# Mutants of a minibinder against elongation factor P

The target was bacterial elongation factor P.

Target sequence: MISTNEFRNGWVIEVDGELASIVSFQHVKPGKGGAFVRTKLRFLASGATVDRTFRAGEKFPRATTESKTMQFIYQDGDDLMLMDKETYEQIAVPSSAVENIDLLAPNTDVQVLFIRGEPFSVELPTFVELLVVRTDPGVKGDTVSNVTKPAELETGATVNVPLFVNEGDRLKIDTRTREYSTRV

Starting binder sequence: SDVELRRALIRRVLRLRREFAELMRELHRVQKRAGNDAPEAKELKREIKEVQEAQDEAIREIEEVIRRLRQ

All structures and binding outcomes described here were computed, and none came from measurement.

## R17V

The predicted effect of R17V was to weaken binding relative to the starting design, the initial baseline. In binder helix 1, Arg17 had packed against target Pro106 and formed a salt bridge with target Glu154. The short, uncharged valine kept only the proline contact, and binder Ile10 lost contact with target Leu131. Losing the link to Glu154 probably contributed to the decline.

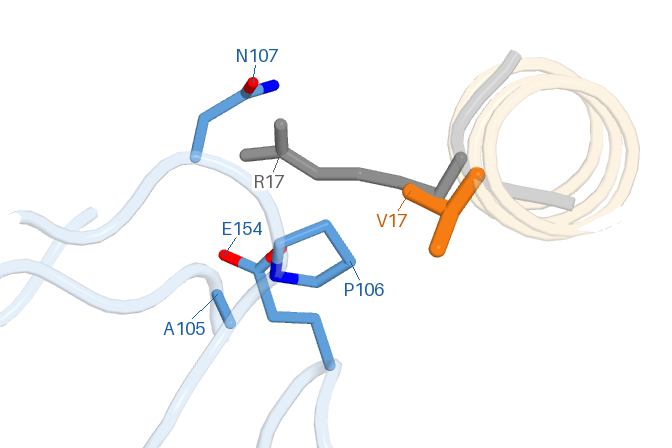
R17V near target Pro106 and Glu154, with the old side chain in gray, the new one in orange and target residues in blue. In every panel, a dashed line is a polar contact in that particular model; a bond that most other predictions lack is treated as absent in the text.

## R17V/R25P/L27A

Judged against the baseline, R17V/R25P/L27A greatly diminished predicted binding. The original helix 1 residues had met the target at Pro106 and Glu154, at Tyr74, and at Tyr88, respectively. The mutant could not be placed reliably on the target. Proline may have disrupted the helix and alanine may have removed packing, but their effects were not separated.

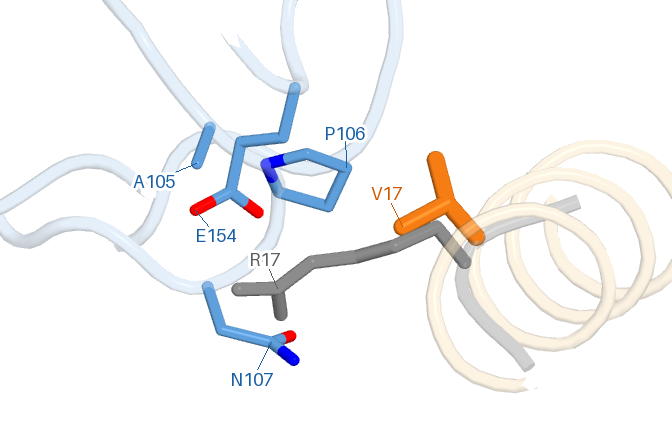
The R17V mutation of R17V/R25P/L27A, with target Pro106, Asn107 and Glu154.

## F20M/H28Y/R70I

According to the prediction, F20M/H28Y/R70I bound worse than the baseline. In binder helix 1, Phe20 had contacted target Ile73, Pro106 and Asn107, and His28 had contacted target Met81 and Gln90. Arg70, in helix 2, had paired with target Asp169. The mutant complex was too uncertain for its contacts to explain the loss.

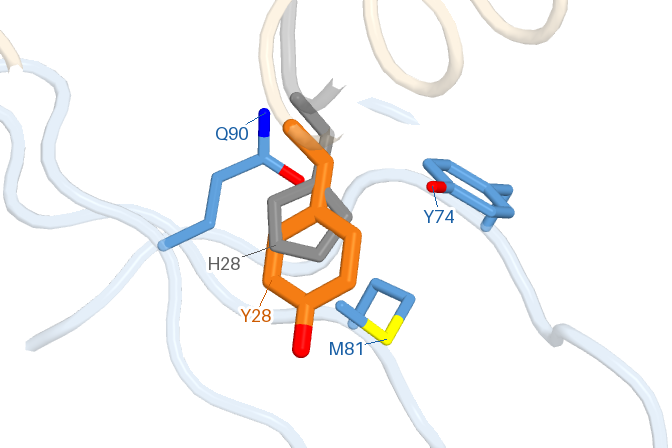
H28Y beside target Tyr74, Met81 and Gln90.

## F20Q

F20Q greatly strengthened predicted binding, and this mutant became the baseline. Glutamine retained the phenylalanine's contact with target Ile73 and exchanged packing against target Pro106 and Asn107 for a hydrogen bond to Asn107. An amide, which can both donate and accept hydrogen bonds, probably suited this partly polar site better than a nonpolar ring. Nearby, binder Ala21 and Met24 gained packing against target Tyr74 and Gln90, respectively.

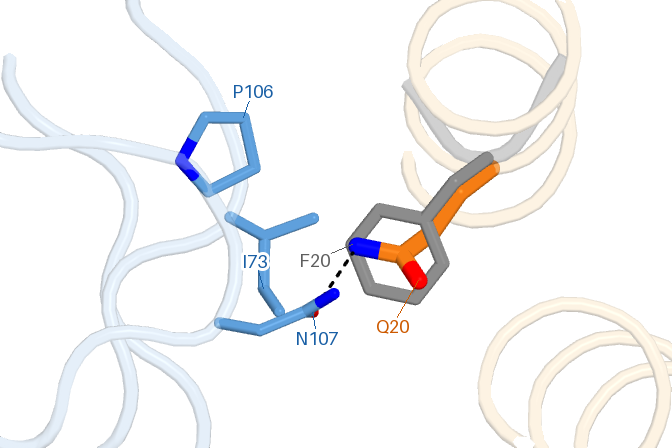
F20Q with target Ile73, Pro106 and Asn107.

## R17Y/R25K/N36F

Compared with the F20Q baseline, R17Y/R25K/N36F conferred improved predicted binding, and all three mutations were carried forward. Binder Tyr17 stayed against target Pro106 and replaced the salt bridge to target Glu154 with packing and a hydrogen bond. Binder Lys25 preserved the contact with target Tyr74. In the binder loop, Phe36 still touched target Glu89 but lacked the asparagine's hydrogen bond to the backbone of target Thr87.

Binder Met24 no longer packed against target Gln90, and binder Ile59 and Glu63 lost their contacts with target Arg170. The ring and hydroxyl of Tyr17 may have outweighed these losses, although no mutant isolated that contribution.

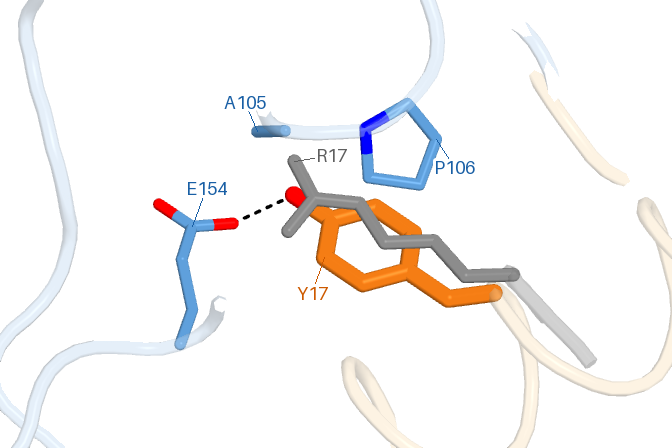
R17Y with target Ala105, Pro106 and Glu154.

## Y17F/Q20S/V30A

The Y17F/Q20S/V30A mutant was predicted to bind far worse than the new baseline. Binder Tyr17 and Gln20 had formed hydrogen bonds to target Glu154 and Asn107, whereas Val30, also in helix 1, had no persistent target contact. Phenylalanine lacks the hydroxyl and serine has less reach than glutamine, so both bonds may have been lost, but no dependable model of the complex was obtained.

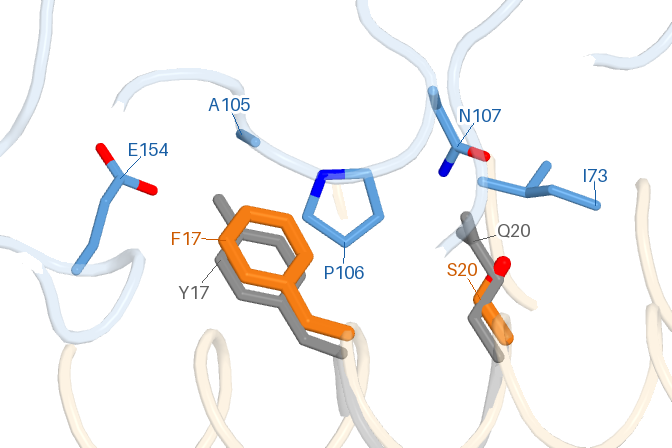
Y17F and Q20S near target Ile73, Pro106, Asn107 and Glu154.

## Y17W/Q20S/Q31W

The computed effect of Y17W/Q20S/Q31W was to weaken binding severely. The binder's hydrogen-bonding partners for target Glu154 and Asn107 were again replaced, along with Gln31 of helix 1, which in this comparison had only grazed target Thr87 and Tyr88. The binding mode was unresolved. Bulky tryptophans or the short serine could have been responsible.

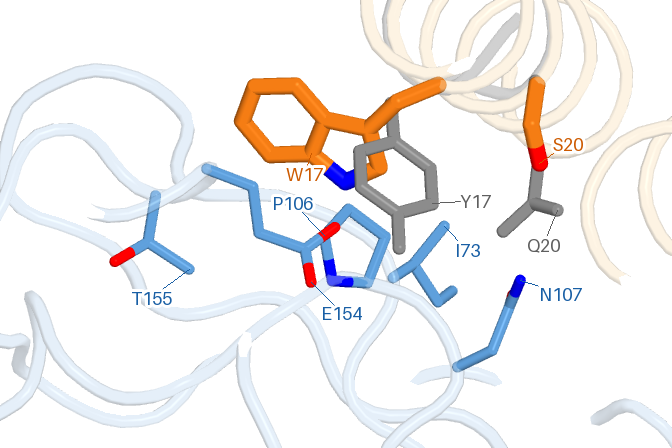
Y17W and Q20S near target Ile73, Pro106, Asn107 and Glu154.

## E47Q

Relative to the baseline, E47Q conferred no appreciable change in predicted binding and was not retained. Neither glutamate nor glutamine at this helix 2 position engaged the target consistently, which probably explained why the charge mattered little.

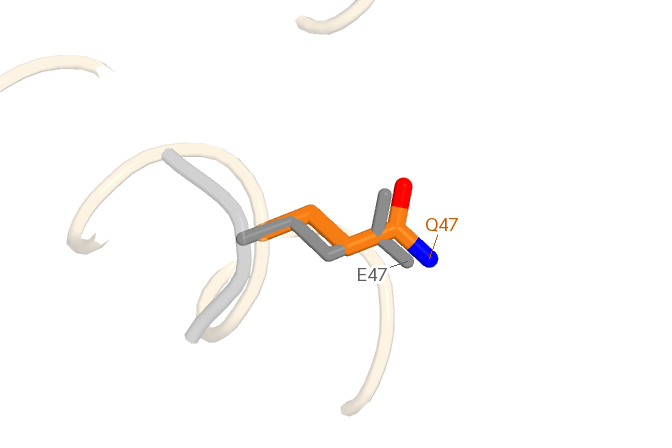
E47Q, with no target residue close enough to be drawn.

## R70P

In the prediction, the R70P mutant bound about as well as the baseline, which stayed in place. Binder Arg70 had formed a salt bridge with target Asp169 while lying against the like-charged target Arg183, and proline kept neither contact. The lost attraction and repulsion may have offset each other, and a proline so near the end of helix 2 probably disturbed little structure.

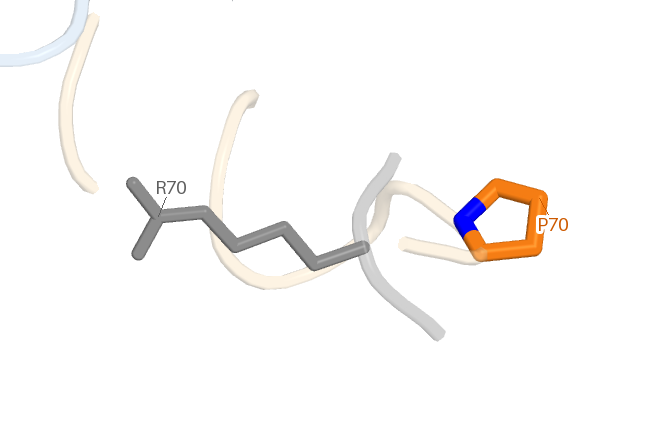
R70P, with the old binder laid onto the new pose and no target residue near enough to be drawn.

## M24Y

M24Y strengthened predicted binding and was added to the baseline. Like methionine, tyrosine at this helix 1 position rested against target Ile73, Tyr74 and Met83, with a backbone hydrogen bond to target Gln90. Binder Leu27 lost its contact with target Tyr88. No new partner accounted for the gain, but a broad, rigid ring may have fitted this hydrophobic patch better than a flexible chain.

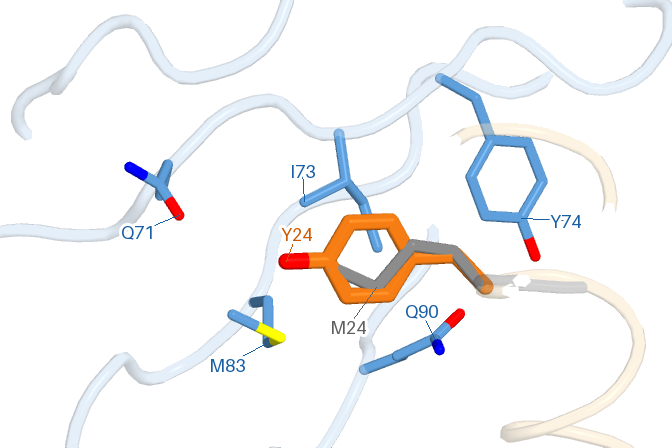
M24Y among target Ile73, Tyr74, Met83 and Gln90.

## R7Y

Against the updated baseline, R7Y made little difference to predicted binding and was set aside. Arg7, early in binder helix 1, had formed a salt bridge with target Glu167, while tyrosine made no lasting target contact. That ion pair therefore appeared dispensable.

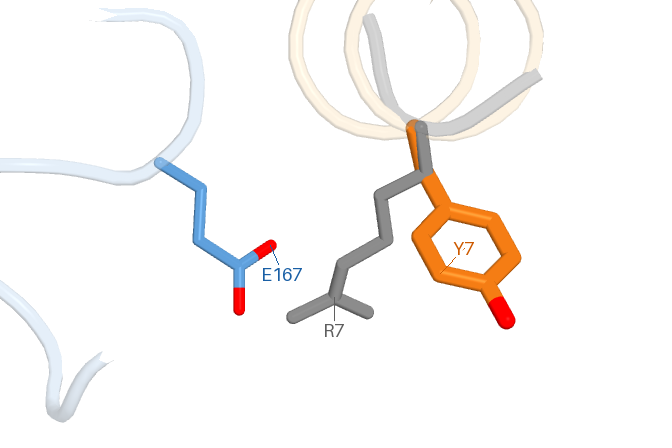
R7Y beside target Glu167.

## H28Y/K45I/R70V

The H28Y/K45I/R70V mutant was computed to bind much like the baseline and was not adopted. Binder Tyr28 preserved the histidine's packing against target Gln90, and Ile45, in helix 2, preserved the lysine's against target Tyr88, suggesting tolerance at both sites. Binder Val70 gave up the contacts with target Asp169 and Arg183, as proline had.

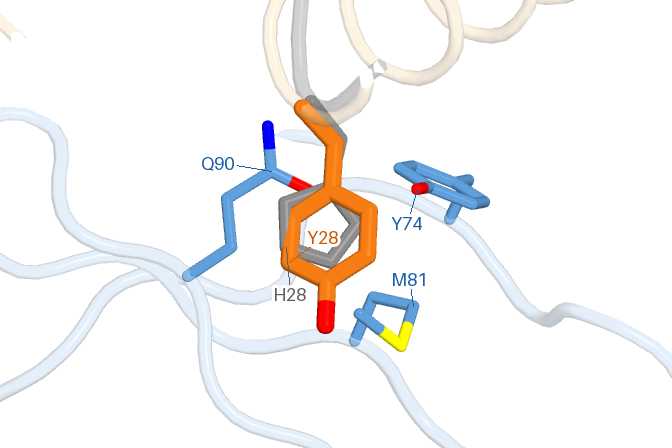
The H28Y mutation of H28Y/K45I/R70V, with target Tyr74, Met81 and Gln90.

## R6H/Y17I/Q31R

Together, R6H/Y17I/Q31R sharply weakened predicted binding. Along binder helix 1, Arg6 had lain against target Glu167, Tyr17 had engaged target Pro106 and Glu154, and Gln31 had hydrogen-bonded to the backbone of target Tyr88. The isoleucine side chain cannot form the hydrogen bond to Glu154, a plausible cause, but the mutant's placement was uncertain and any of the mutations could have contributed.

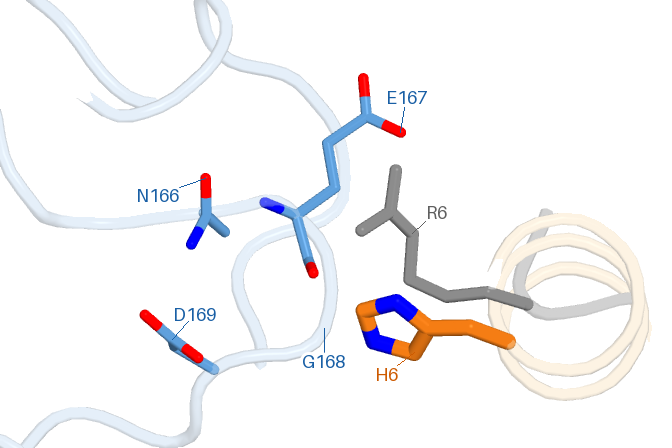
R6H near target Asn166, Glu167, Gly168 and Asp169.

## H28F

Judged against the baseline, H28F conferred essentially no change in modelled binding, and histidine was kept. Both rings packed against target Gln90, so the polar atoms of binder His28 seemed unnecessary.

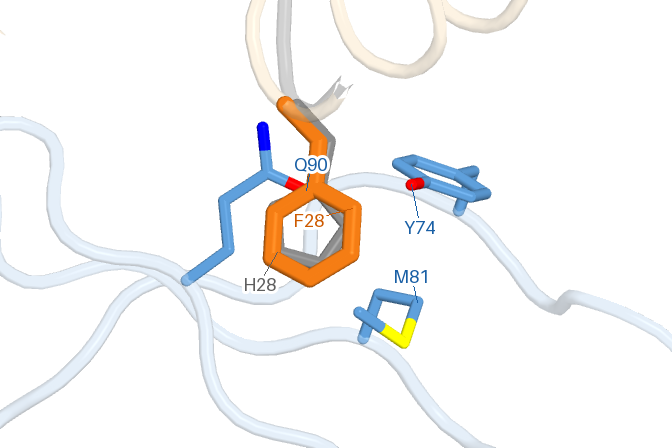
H28F with target Tyr74, Met81 and Gln90.

## Y24F

According to the prediction, Y24F bound about the same as the baseline, and tyrosine was kept. Phenylalanine reproduced the packing against target Ile73, Tyr74 and Met83 and the backbone hydrogen bond to target Gln90. This suggested that the advantage over methionine came from the ring rather than the hydroxyl.

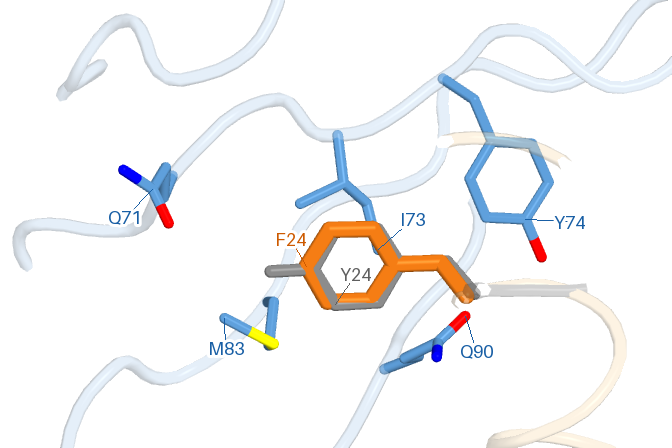
Y24F among target Ile73, Tyr74, Met83 and Gln90.

## Y17F/Q31K/K45R

The predicted effect of Y17F/Q31K/K45R was to weaken binding. Binder Phe17 still packed against target Pro106 and Glu154 but lost the hydrogen bond to Glu154. Binder Lys31 kept the bond to the backbone of target Tyr88 and added packing there, a bond to the backbone of target Thr87 and a salt bridge with target Glu89. Binder Arg45 remained against target Tyr88, while binder Phe36 lost contact with target Glu89. The missing hydroxyl may have outweighed the added contacts, although Y17F was never examined alone.

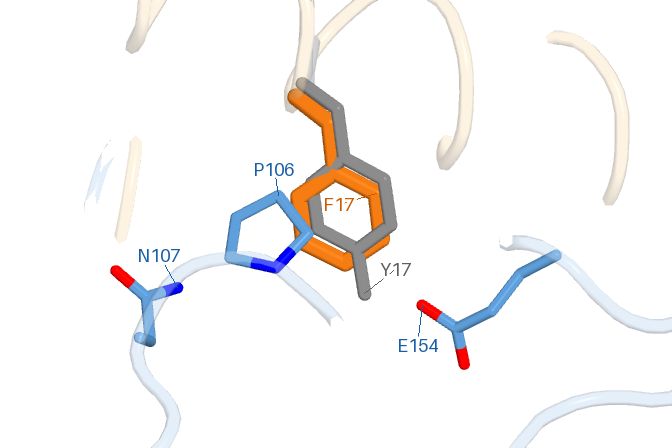
Y17F with target Pro106, Asn107 and Glu154.

## R17Y/F20Q/M24Y/R25K/N36F

The best design overall carried R17Y/F20Q/M24Y/R25K/N36F. It was predicted to bind far better than the starting design, with a confidently modelled interface.

Final binder sequence: SDVELRRALIRRVLRLYREQAELYKELHRVQKRAGFDAPEAKELKREIKEVQEAQDEAIREIEEVIRRLRQ

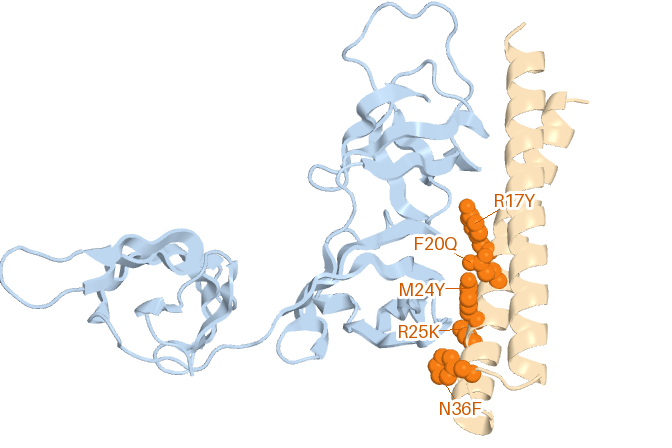
The final complex, with the target in pale blue, the binder in pale orange and side chains that differ from the start as orange spheres.

The predictions favored an interface centered on binder positions 17, 20 and 24 of helix 1. Single mutations supported glutamine at 20, hydrogen-bonded to target Asn107, and tyrosine or phenylalanine at 24, against target Ile73, Tyr74 and Met83. Position 17 appeared to need both packing against target Pro106 and a polar group reaching target Glu154, as arginine and tyrosine provided. Tyrosine fared best, though only in combination with other mutations. Binder Ile10 and Leu14 added packing around target Val133, and binder Gln52 and Gln55 also bonded to target Asn107, but these were not varied. Binder positions 7, 28, 45, 47 and 70 tolerated substitution.

The predictions disfavored valine at binder position 17 and phenylalanine at 20. Combinations that removed the Tyr17 hydroxyl, shortened Gln20 to serine or placed proline within helix 1 also fared poorly.